Editing an antibody Fv against a DWNN domain-containing protein

The target is a DWNN domain-containing protein from Bilateria: MSCVHYKFSSKLNYDTVTFDGLHISLCDLKRQIMAREKLKAADCDLQITNAQTKEEYTDDNALIPKNSSVIVRRIPIGGVKATSKTYVIVQFCISC

The starting Fv, numbered sequentially along each chain: VH: EVQLVESGGGLVQPGGSLRLSCAASGFTYSNYRDNWVRQAPGKGLEWVGFIENTTFISTTEYSTSVKGRFTISRDNSKNTLYLQMNSLRAEDTAVYYCARNIDEDHRQFWGQGTLVTVSS VL: DIQMTQSPSSLSASVGDRVTITCRASSSVEDVHWYQQKPGKAPKLLIYDTSNLQSGVPSRFSGSGSGTDYTLTISSLQPEDFATYYCQQWDIDELTFGQGTKLEIK

Every structure here is modelled, and every effect is a computed estimate rather than a measurement.

The first mutant is H:E52W + L:S28L (H: and L: mark the antibody's heavy and light chains, and target residues have no prefix). Its predicted binding is reduced relative to the start. The edits put an indole in place of a carboxylate in CDR-H2 and a leucine in place of a serine in CDR-L1. Neither design docks in a reliable position, so contacts cannot explain the drop.

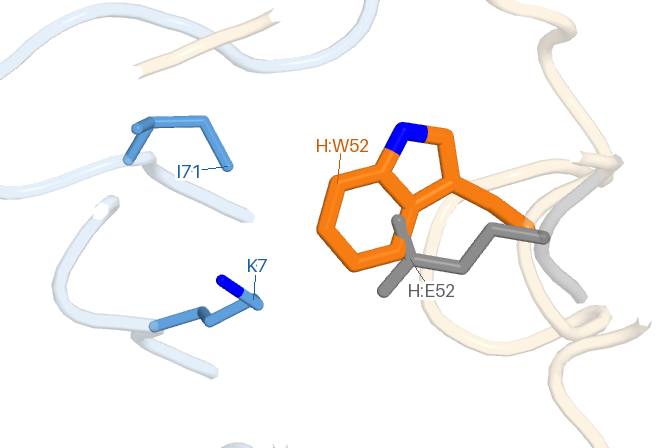
H:E52W near target K7 and I71, with the old binder laid onto the new pose and, as in all close-ups, the old side chain gray, the new one orange and target residues blue. Throughout, dashed lines are the polar contacts of just the one model drawn; only those that persist from model to model count as bonds in the text.

H:E52F + H:D103N is predicted to bind more weakly than the start. It removes two negative charges, one in CDR-H2 and one in CDR-H3. Losing acids could be costly against a target rich in lysine and arginine, but without a trustworthy pose that is only a guess.

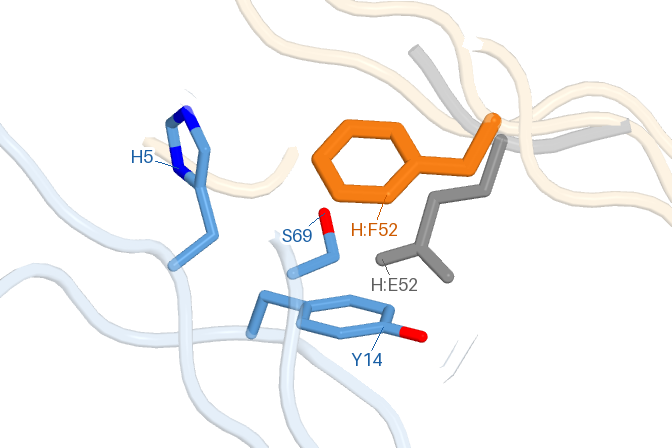
H:E52F with target H5, Y14 and S69, the old binder overlaid on the new pose.

With H:D103Y + L:E30I, the design comes out behind in the prediction. Two acids, in CDR-H3 and CDR-L1, give way to an aromatic and a branched hydrocarbon. The added hydrophobic surface does not settle the docking, and the starting sequence remains the best design so far.

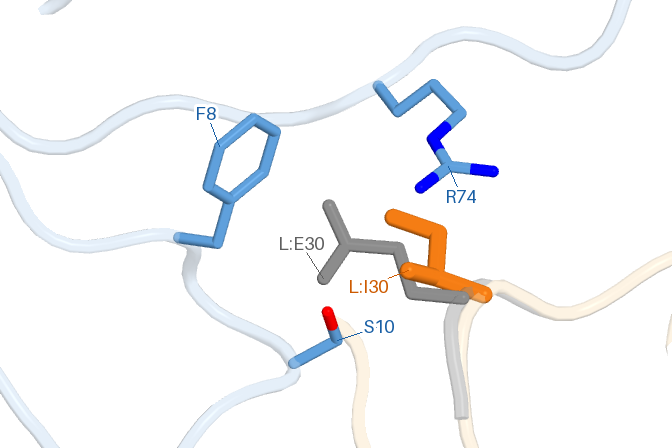
L:E30I with target F8, S10 and R74, the old binder overlaid on the new pose.

The pair H:F56P + H:I57P is predicted to be harmful. Consecutive prolines replace two large hydrophobic residues in CDR-H2, sharply limiting the shapes that loop can take. The placement on the target is still uncertain, so no particular contact can be blamed.

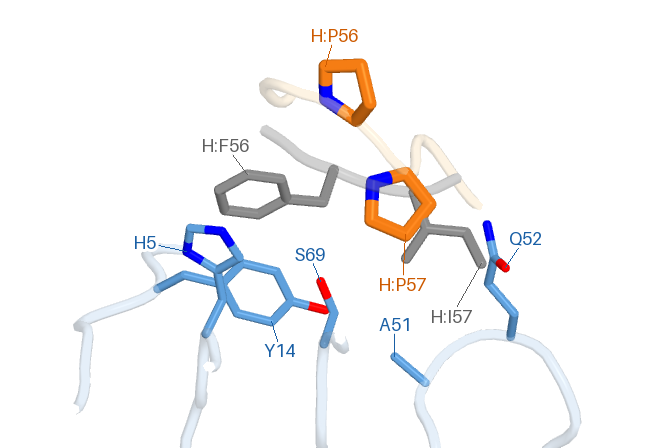
H:F56P and H:I57P beside target H5, Y14, A51, Q52 and S69.

For H:F56P + H:E104D, predicted binding is greatly improved, and a defined pose appears. H:P56 rests against target H5 and Y14, whose aromatic rings are good partners for a proline ring. In CDR-H3, H:D104 lies against K11 and N13 and hydrogen bonds to the backbone of L12 and N13, as well as to the N13 side chain.

Aspartate is one carbon shorter than glutamate and well suited to accepting hydrogen bonds from the backbone of a loop. Both new residues make plausible contacts, so the credit cannot be divided. Both are carried forward in what is now the best design so far.

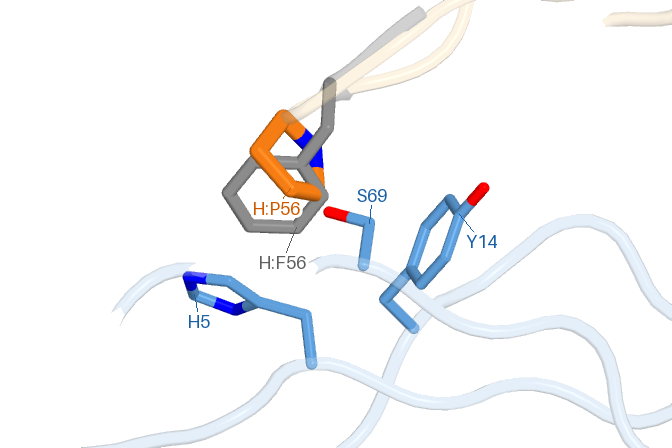
H:F56P next to target H5, Y14 and S69.

H:I57P + L:E30D comes out far behind that design in the prediction, and the defined pose is lost. H:I57 had been in contact with Y14, A51 and Q52, while L:E30 lay along R74 and formed a salt bridge with it. Proline may distort CDR-H2, and aspartate has less reach toward the arginine. Both mutants with prolines at H:56 and H:57 fare poorly, which casts suspicion on the second proline without isolating it.

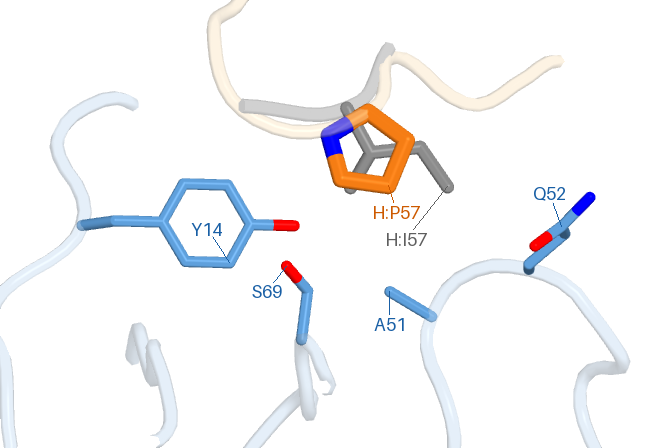
H:I57P among target Y14, A51, Q52 and S69.

H:E52D + H:D104K is predicted to bind much more weakly, again with no dependable docking. In the best design so far, H:E52 forms a salt bridge with K7, which a shorter acid may struggle to reach. That bridge might also bear on the earlier aromatic edits at H:52. Lysine at H:104 cannot accept the hydrogen bonds that aspartate takes from L12 and N13, and it would bring a positive charge close to K11.

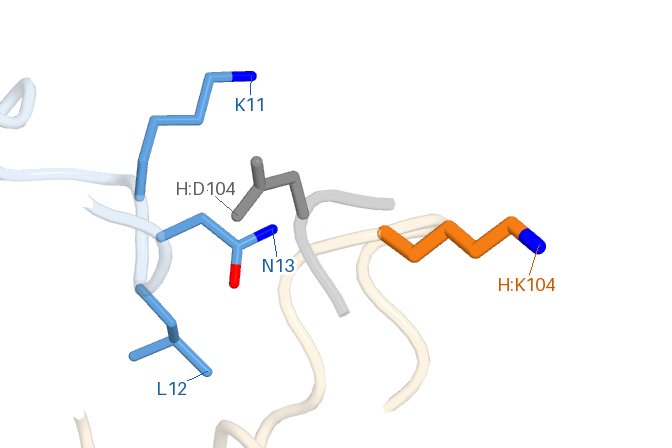
H:D104K alongside target K11, L12 and N13.

Predicted binding is improved by H:I57L + H:D105N. Leucine keeps isoleucine's contacts with A51 and Q52 but trades Y14 for S69, a change of shape with the same hydrophobic character. H:D105 had no consistent partner, whereas H:N105 hydrogen bonds to the S10 backbone and lies against L12. An amide can donate as well as accept hydrogen bonds, which may help here.

Elsewhere, L:E30 gains a hydrogen bond to the R74 backbone. Any of these changes could contribute, and both edits join the best design so far.

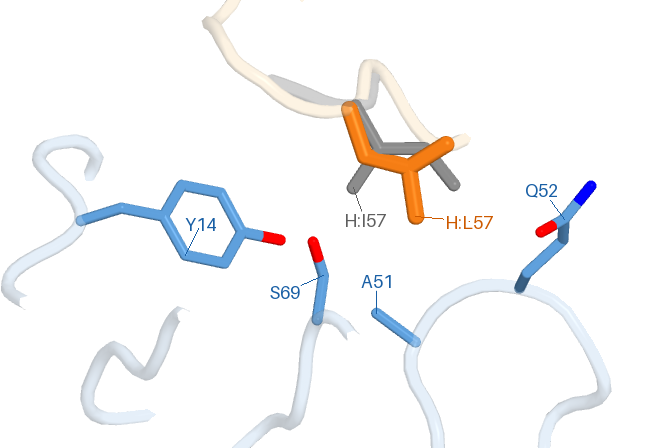
H:I57L surrounded by target Y14, A51, Q52 and S69.

The mutant H:P56L + L:S27L is predicted to be very harmful, and the pose shifts. H:L56 touches Y14 and S69 but lacks proline's contact with H5. In CDR-L1, L:S27 had rested against Y87, while the leucine finds no lasting partner. Three other contacts disappear: H:T54 with L12, H:L57 with S69, and H:D104's packing against N13. Such scattered losses suggest that the whole Fv sits differently, perhaps because proline was holding CDR-H2 in shape.

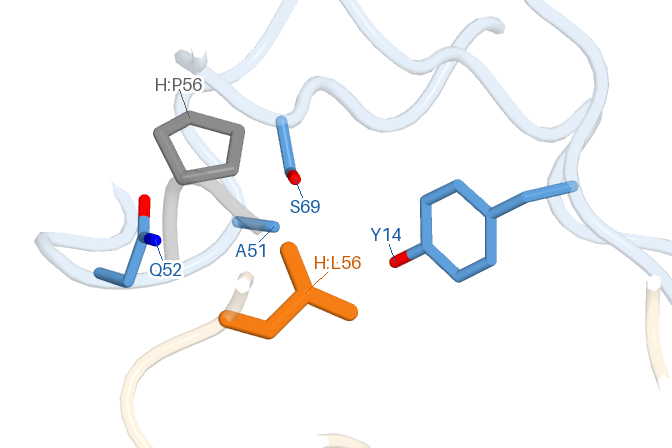
H:P56L with target Y14, A51, Q52 and S69, the old binder overlaid on the new pose.

With H:D104H + L:L95A, predicted binding is sharply reduced. Histidine only grazes K11, L12 and N13, without aspartate's backbone hydrogen bonds, and neighboring H:N105 loses its contact with L12. A bulky, mostly neutral ring seems a poor substitute for a small carboxylate here. Position L:95 in CDR-L3 has no regular target contact as either residue, though the alanine could have an indirect effect on the Fv.

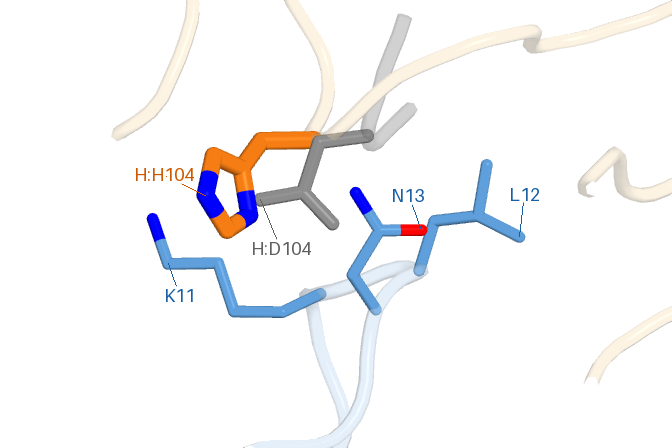
H:D104H facing target K11, L12 and N13.

H:Q108E + L:S28Y comes out ahead in the prediction. L:S28 had touched P76 and used its own backbone to hydrogen bond to R73. Tyrosine keeps both interactions, spreads across R73 and I75, and adds a hydrogen bond to the R74 backbone. Its broad ring and polar tip suit a strand that offers both hydrocarbon surface and exposed backbone.

H:108 in CDR-H3 has no consistent target contact before or after, and H:N105 loses its packing against L12. Tyrosine offers the more visible explanation, although the extra negative charge could also help. The best design so far takes on both edits.

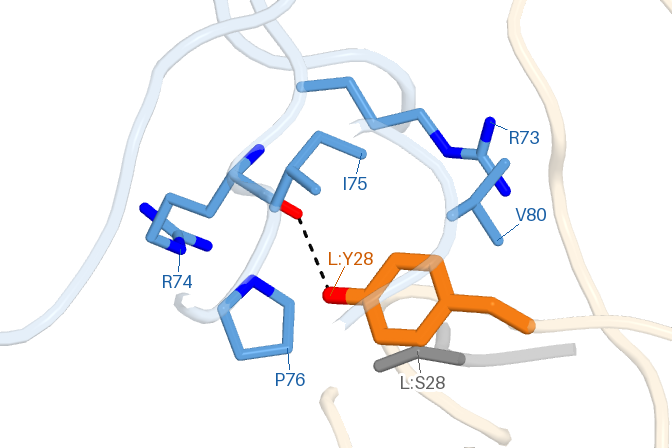
L:S28Y beside target R73, R74, I75, P76 and V80.

L:Y28N + L:D93E is predicted to bind more weakly. Asparagine merely brushes P76, giving up tyrosine's wider packing and both hydrogen bonds. In CDR-L3, L:D93 had lain against K54, and the longer glutamate instead forms a salt bridge with R73. The new ion pair apparently does not make up for what is lost, consistent with a useful role for the aromatic ring.

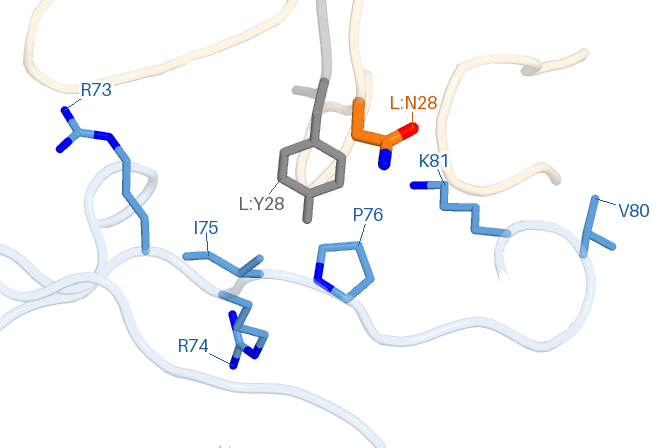
L:Y28N near target R73, R74, I75, P76, V80 and K81.

H:D104K + L:E30D falls far behind in the prediction. H:D104 had hydrogen bonded to K11, L12 and N13, while lysine holds no stable contact at all. L:D30 keeps the R74 salt bridge and picks up packing and a hydrogen bond with S10, but loses glutamate's packing against R73 and R74 and its bond to the R74 backbone. Each edit has already appeared in another badly performing pair, so both remain suspects.

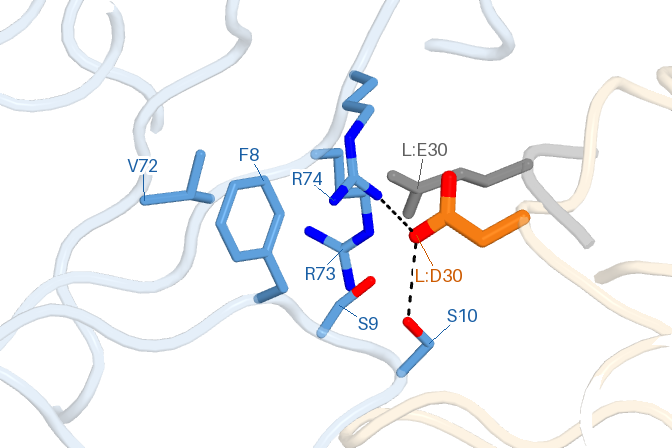
L:E30D with target F8, S9, S10, V72, R73 and R74.

For H:T59S + H:I102S, predicted binding is greatly reduced. The direct contacts hardly explain this: H:T59 in CDR-H2 only skims A51 and K54, H:I102 in CDR-H3 only skims L12, and the serines still lightly touch A51 and L12, respectively.

The clue lies next door. H:D104 loses its packing against K11 and its bonds to the L12 and N13 backbone, while H:D103 takes up contact with K11 and L12, including a bond to the L12 backbone. One or both of the branched side chains may therefore help keep CDR-H3 in register.

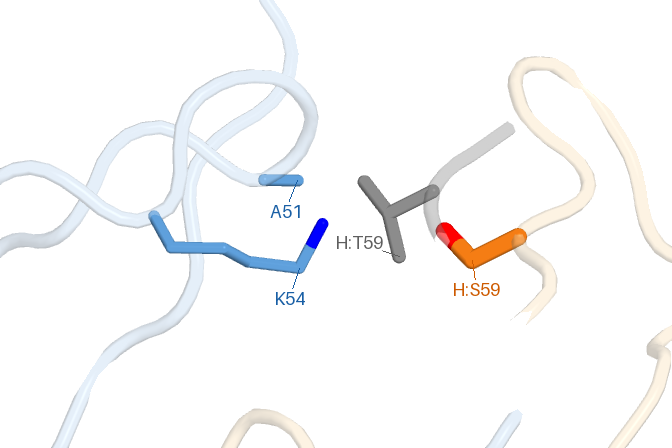
H:T59S close to target A51 and K54.

H:N31E + H:D104T is predicted to be harmful. In CDR-H1, glutamate retains asparagine's hydrogen bond to N13 but loses its contact with L12. Threonine at H:104 still touches K11, yet makes none of aspartate's hydrogen bonds. Being small and polar appears insufficient at this position, though the H:31 edit may share the blame.

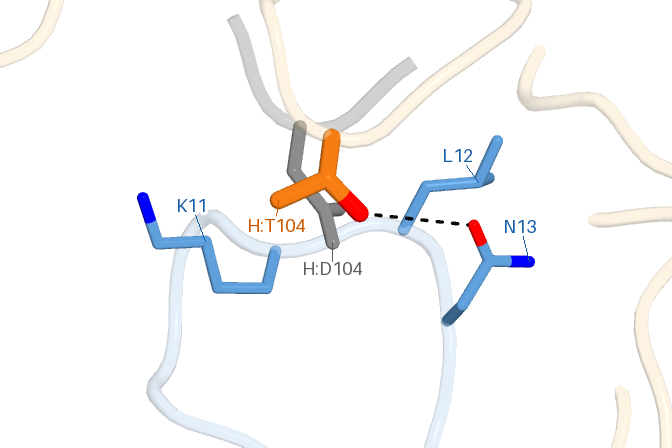
H:D104T next to target K11, L12 and N13.

The best design overall carries H:F56P + H:I57L + H:E104D + H:D105N + H:Q108E + L:S28Y. It is predicted to bind much more tightly than the start, with moderate confidence in the modelled interface.

Its sequence is: VH: EVQLVESGGGLVQPGGSLRLSCAASGFTYSNYRDNWVRQAPGKGLEWVGFIENTTPLSTTEYSTSVKGRFTISRDNSKNTLYLQMNSLRAEDTAVYYCARNIDDNHREFWGQGTLVTVSS VL: DIQMTQSPSSLSASVGDRVTITCRASSYVEDVHWYQQKPGKAPKLLIYDTSNLQSGVPSRFSGSGSGTDYTLTISSLQPEDFATYYCQQWDIDELTFGQGTKLEIK

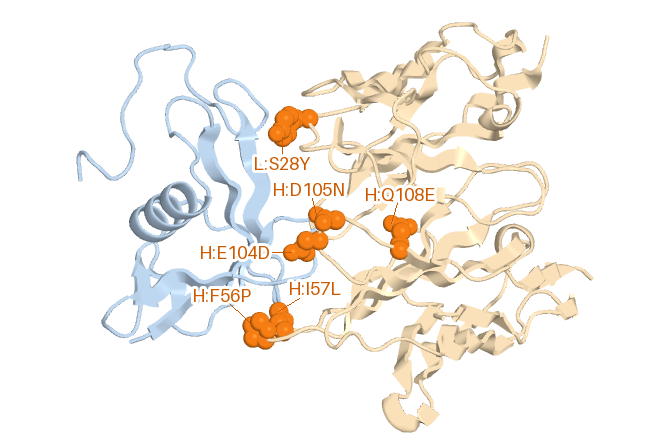
The final complex, with the target pale blue, the binder pale orange and side chains that differ from the start as orange spheres.

Since every mutant changes two residues, preferences at single positions are inferences. The predictions favor a binder that engages the target's S9 to Y14 loop with a short acid at H:104, supported by hydrogen bonds from H:N31, H:R33 and H:H106 and packing from H:T54 and L:W90. They favor proline at H:56 against H5 and Y14, and an aliphatic side chain such as leucine at H:57 against A51, Q52 and S69. Along R73 to P76, they favor tyrosine at L:28 and the reach of glutamate at L:30.

Acids meet the target's basic residues throughout the model: H:E52 pairs with K7, L:D49 with K11, framework H:E61 with K54, L:D91 with R73 and L:E30 with R74. The predictions argue against replacing H:D104, shortening or removing the acids at H:52 and L:30, putting proline at H:57, or swapping L:Y28 for a small polar residue. They also discourage trimming H:T59 and H:I102 together, since residues with little direct contact may still position those that carry the interface.